Mutating a nanobody against a DUF3791 domain-containing protein

The target is a DUF3791 domain-containing protein from Catonella: MNAHPILLQKKYARIVVSYAKERNKTVEEALDYFYHSIVYTLMSKGISDMHCMSDAYLVEELILRENEPNRIPRKDE

The starting nanobody, numbered sequentially along the chain like the target, is: QVQLVETGGGLVQPGGSLRLSCTASGFTFSIYFMTWYRQAPGKQRELVAVIMARDGRGNYTDSVRGRFTISRDNTKNMVYLQMNSLKPEDTAVYYCNVDLSDSWGQGTQVTVSS

The predicted pose of the binder on its target:
Amino acid sequence: MNAHPILLQKKYARIVVSYAKERNKTVEEALDYFYHSIVYTLMSKGISDMHCMSDAYLVEELILRENEPNRIPRKDE
Amino acid sequence: QVQLVETGGGLVQPGGSLRLSCTASGFTFSIYFMTWYRQAPGKQRELVAVIMARDGRGNYTDSVRGRFTISRDNTKNMVYLQMNSLKPEDTAVYYCNVDLSDSWGQGTQVTVSS
Repeated sequence: MNAHPILLQKKYARIVVSYAKERNKTVEEALDYFYHSIVYTLMSKGISDMHCMSDAYLVEELILRENEPNRIPRKDE
Repeated sequence: QVQLVETGGGLVQPGGSLRLSCTASGFTFSIYFMTWYRQAPGKQRELVAVIMARDGRGNYTDSVRGRFTISRDNTKNMVYLQMNSLKPEDTAVYYCNVDLSDSWGQGTQVTVSS
């Protein structure tokens, strides 16, 4: 299921702002974290229907990953 | 180091069912997204399903939605793929993966013969 490009960019912005607010981070910190996350990677590739999940749900996934002990390199990095 | 071992493949008739298992080690399993991929002869490896870390919600490509169910057991470091209503076009080697990484196991062959 494909997302409209403009709506998807707006969703990214909402997620970044919400994450920054909830975790008391700067927008710059939240932006860097989000754009290097598996959440962004899956949504940007259009794989499955992840873009249809709520902003709040996706922010909770970002929070869960904050304490990742070692980052596993992804294929496209 | 990441290790992934897939099992449960086999030969099945159309309409049949199989359950694939993947044992994972070398990372903190409970916080990572896990995926199933498949690769048919002469084709590129394609994503089939993703399972979220927070609550184990599954996400699927259109070709398998409603027929396949991805699940995980964080106490055993395992991810599963329940495949129902199998079709010949599901024939492939199936691989599990973590966070879309470059770490791959040997895969498990699923053959659906008409």

All structures and outcomes described here are computed predictions, and none has been measured in the laboratory.

The first mutant, Y32Q, is predicted to bind worse than the parent sequence. In the parent, Y32 of CDR1 rests against target R65, E68 and I72 and hydrogen-bonds to E68 and the backbone of N70. Glutamine can also form hydrogen bonds, but it lacks the broad aromatic face that probably supports this arrangement. The mutant cannot be placed reliably on the target, so its own contacts are unknown.

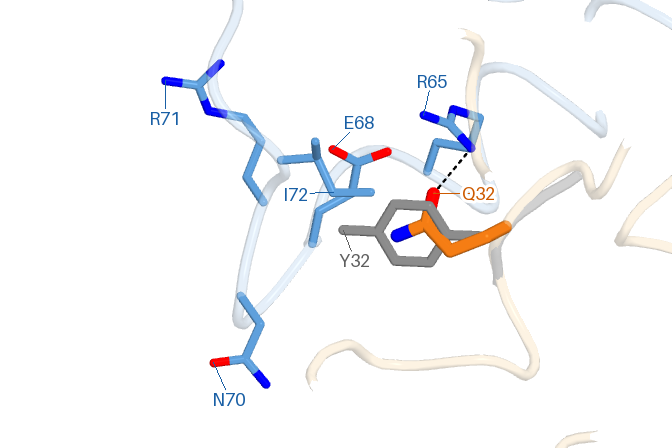
Y32Q beside target R65, E68, N70 and I72, with the old side chain in gray, the new one in orange and target residues in blue. The close-ups each come from a single predicted structure, whose polar contacts are dashed; a bond that most other predictions lack is treated as absent in the text.

F33Y has essentially no effect on predicted binding. F33, also in CDR1, touches target I38, V39, L42 and E61. Tyrosine trades V39 for M50 and adds a hydrogen bond to E61. Nearby, binder R54 gains a salt bridge to E61, while binder M52 loses contact with target Y57. The gains and losses may simply cancel, and phenylalanine is retained.

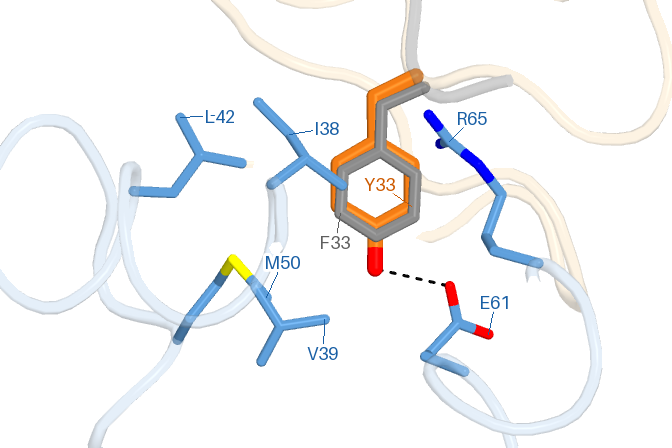
F33Y with target I38, V39, L42, M50 and E61.

Should Y32N be adopted, the target is expected to be held more weakly. Asparagine is shorter than glutamine and seems no better suited to spanning target R65, E68 and I72 as tyrosine does. Again no dependable binding geometry emerges, and Y32 stays.

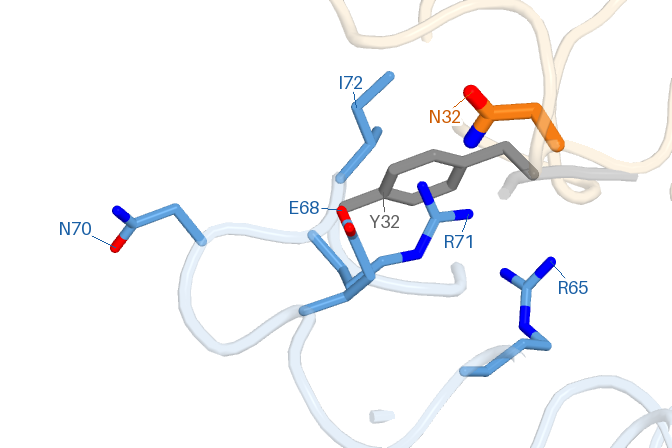
Y32N with target R65, E68, N70 and I72.

With R57G, predicted affinity worsens. Binder R57, in CDR2, lies against target M53. Glycine removes that side chain and makes the backbone more flexible. Either change could be responsible, since the modelled complex is too uncertain to distinguish them.

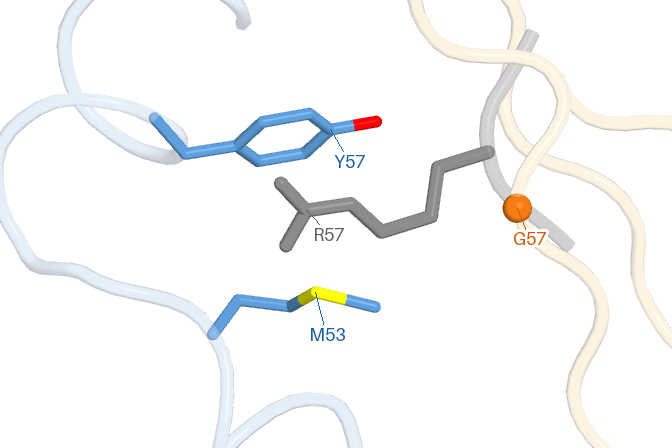
Binder R57G near target M53 and Y57.

For D99K, the computed result is much poorer binding. D99, in CDR3, touches target I38 and forms a salt bridge with target R65, although it also sits near the like-charged E68. Lysine would replace the attraction to R65 with repulsion, a plausible cost, but the mutant has no trustworthy placement in which to check this.

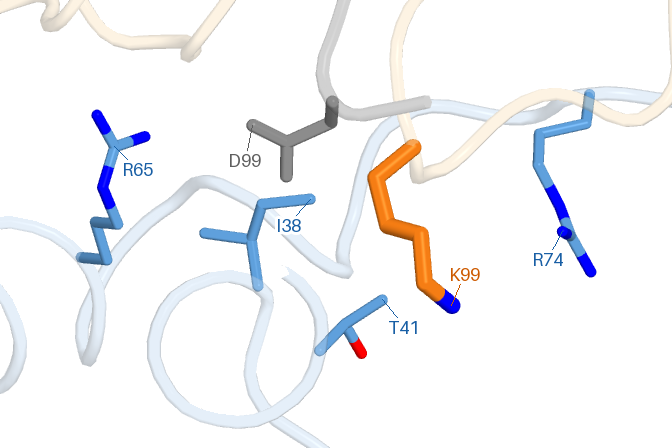
D99K with target I38, T41, R65 and R74.

In models of the complex, the D99P mutant binds far less favorably than the parent sequence, and its position on the target is unresolved. Proline also gives up the salt bridge to target R65, and it restricts the loop backbone. Together, the two mutants suggest that a small, acidic side chain suits this site.

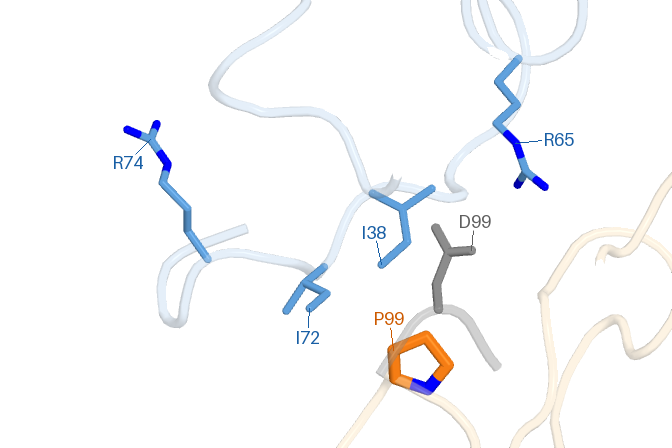
D99P with target I38, R65, I72 and R74.

The prediction for S101L is much worse binding. S101 of CDR3 only grazes target I72 and P73, and no convincing complex is found with leucine. So light a contact does not explain so large a loss; the cause may be crowding or a change in loop shape.

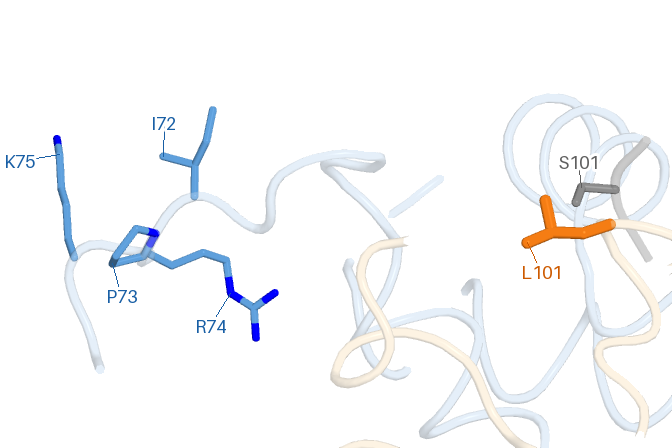
S101L beside target I72, P73, R74 and K75.

I31Q is predicted to be unfavorable for binding. I31, in CDR1, leans on target L64 and E68. Glutamine is a poorer chemical match for leucine, so the loss of nonpolar packing is a likely cause, although the mutant's contacts cannot be established. The starting design remains the parent.

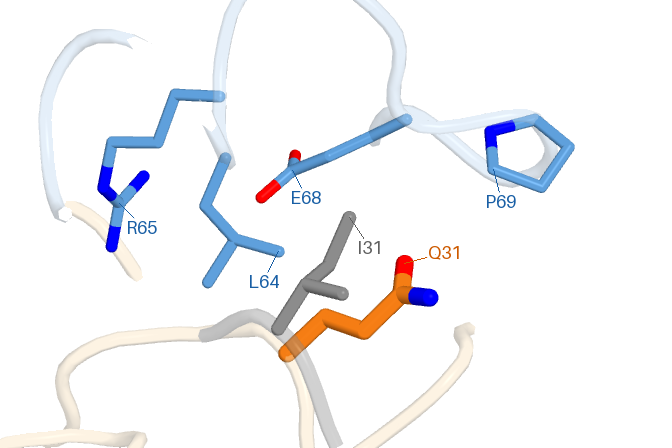
I31Q with target L64, R65 and E68.

If L100N is adopted, the target is expected to be held more tightly. L100, in CDR3, makes nonpolar contact with target I38, L42 and K45. Asparagine keeps the I38 contact and hydrogen-bonds to T41 and the backbone of H36, while its own backbone bonds to K75. Its small amide appears to satisfy polar groups that leucine cannot.

The whole binder also shifts. Its T28 now touches and hydrogen-bonds to target E68, and its F33 reaches target R65. Binder Y32 loses its packing against E68, and binder M52 and D55 lose theirs against target Y57. The gain may therefore reflect the new placement as well as the local bonds. L100N becomes the parent sequence.

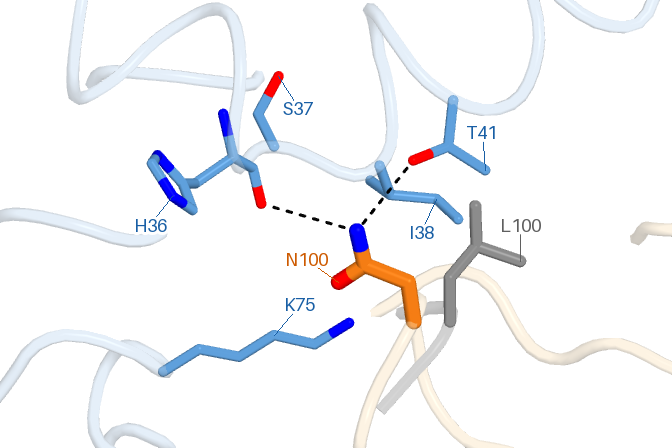
L100N, with the old binder laid onto the new pose, beside target H36, S37, I38, T41 and K75.

With Y32W, predicted affinity falls sharply. In the shifted parent, Y32 lies on target R65 and I72 and hydrogen-bonds to the I72 backbone. Tryptophan is aromatic but bulkier and has no hydroxyl, and it yields no reliable complex. Since both amides also fare worse, the site probably needs tyrosine's particular combination of shape and hydrogen bonding.

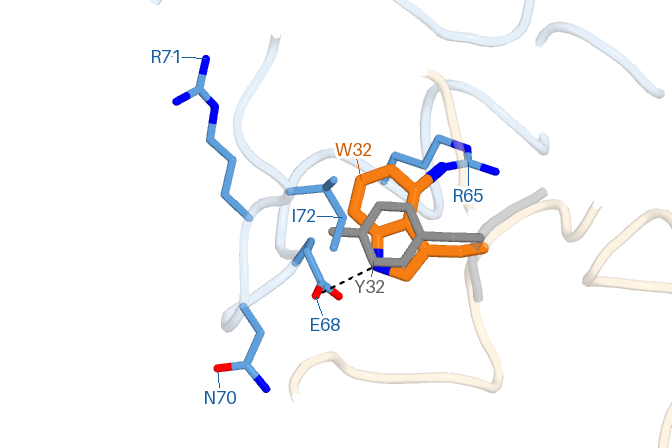
Y32W with target R65, E68, N70 and I72.

For F33I, the computed result is improved binding. F33 now contacts target I38, L42, M50, E61 and R65, of which isoleucine keeps I38, E61 and R65. Binder I31 gains packing and a backbone hydrogen bond with target R65, and binder M52 returns to target Y57. In exchange, binder T28 stops packing against E68, and binder R54 loses a salt bridge to E61 and a hydrogen bond to the Y57 backbone. The smaller side chain may let its neighbors settle closer, which tyrosine would not do. The parent sequence is now L100N/F33I.

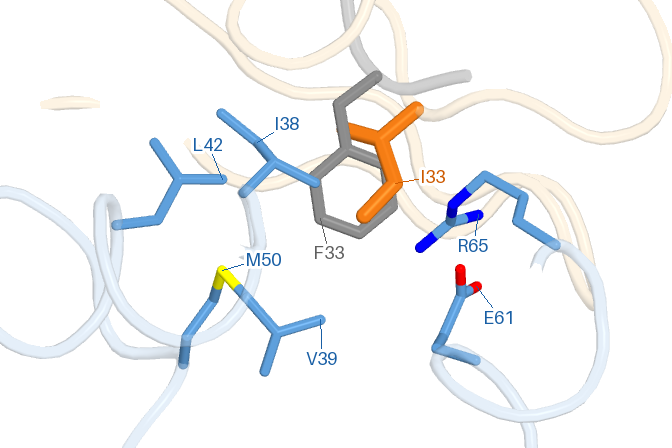
F33I with target I38, L42, M50, E61 and R65.

In models of the complex, the A53M mutant binds less favorably than the parent sequence. Binder A53, in CDR2, hydrogen-bonds through its backbone to target E61, whereas methionine makes no lasting contact. Binder I31 also loses its hold on target L64 and R65. New contacts from binder I33 to L42, and from binder R54 to L64 and E61, including a salt bridge, do not compensate. The longer side chain probably keeps the loop from seating closely.

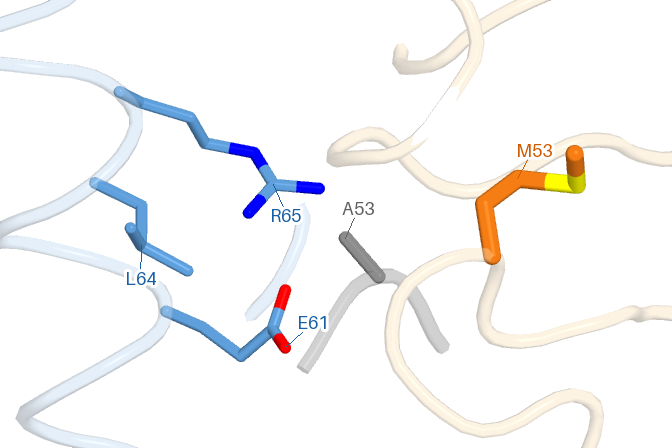
Binder A53M near target E61, L64 and R65.

The prediction for R54L is better binding. Arginine and leucine at this CDR2 position both lie against target Y57, E60 and E61, and both make a backbone hydrogen bond to E61, so the contacts do not explain the gain. Despite its acidic neighbors, the arginine has no salt bridge in this parent, and leucine may offer the same packing without the cost of shielding a charge from water. The parent sequence becomes L100N/F33I/R54L.

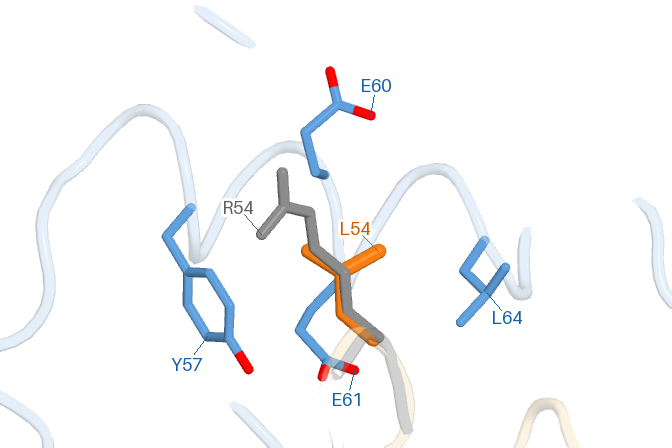
R54L with target Y57, E60, E61 and L64.

M52F leaves predicted binding about the same. At this CDR2 position, methionine and phenylalanine both touch target M50, M53, Y57 and E61. This largely nonpolar patch seems to accept either a flexible chain or a ring, and methionine is kept.

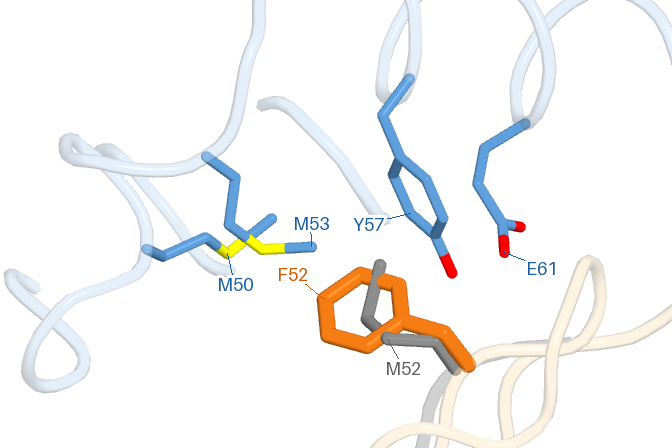
M52F with target M50, M53, Y57 and E61.

Should D55L be adopted, the target is expected to be held far more weakly. D55, in CDR2, both touches and hydrogen-bonds to target Y57, and leucine preserves only the packing. Binder R57 also loses contact with Y57, and the binder's framework R65 loses a salt bridge to target D49. The aspartate's hydrogen bond may thus help position more than its own side chain.

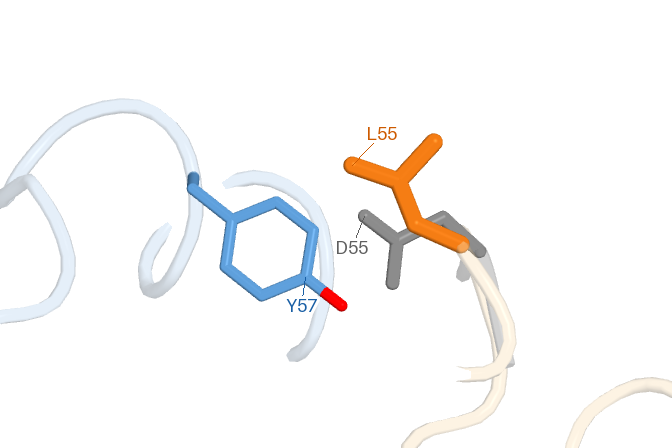
D55L beside target Y57.

With D99W, predicted affinity worsens. In the current parent, D99 touches target I38 and I72 and no longer forms the earlier salt bridge. Tryptophan exchanges I72 for T41, and binder L54 reaches target L64. However, binder N100 loses its I38 contact and its bond to the H36 backbone, and binder L47 leaves target L42. The large ring probably displaces N100, which suggests that fit within the loop matters here as well as charge. D99 is retained.

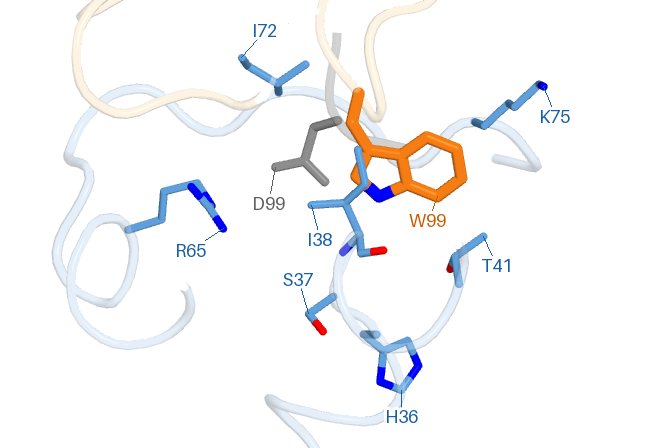
D99W with target H36, I38, T41, I72 and K75.

The best design is F33I/R54L/L100N. It is predicted to bind far better than the starting nanobody, though confidence in its modelled interface is only moderate. Its sequence is: QVQLVETGGGLVQPGGSLRLSCTASGFTFSIYIMTWYRQAPGKQRELVAVIMALDGRGNYTDSVRGRFTISRDNTKNMVYLQMNSLKPEDTAVYYCNVDNSDSWGQGTQVTVSS

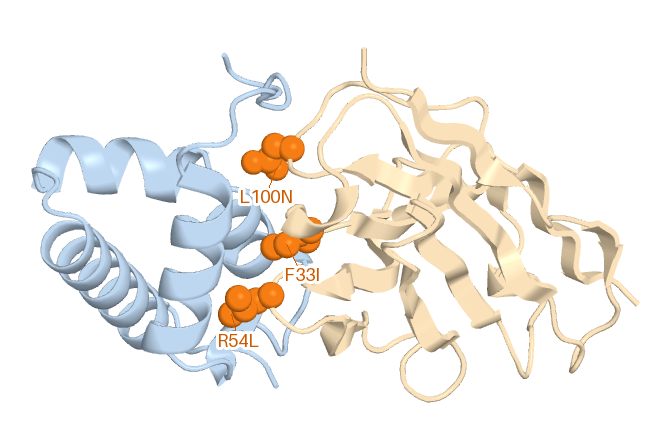
The final complex, with the target in pale blue, the binder in pale orange and the side chains that differ from the start as orange spheres.

For this target, the predictions favor nonpolar packing supported by well-placed hydrogen bonds. In CDR1, they favor isoleucine at 31 against target L64, R65 and E68, tyrosine at 32 against R65, E68 and I72, and a compact isoleucine at 33 beside I38 and E61. In CDR2, they favor methionine or phenylalanine at 52 on the patch around target M50 and M53, a small residue at 53 whose backbone can reach E61, and leucine at 54. Binder D55 and R57 are best kept against target Y57. In CDR3, the preferred residues are aspartate at 99, serine at 101 and, at 100, an asparagine that bonds to target T41 and the backbone of H36 and S37.

The predictions disfavor amides at binder positions 31 and 32, tryptophan at 32, added bulk at 53 or 101, leucine at 55, glycine at 57, and lysine, proline or tryptophan at 99. A new hydrogen bond or salt bridge does not by itself improve predicted binding, so each mutation is best judged together with what its neighbors gain and lose.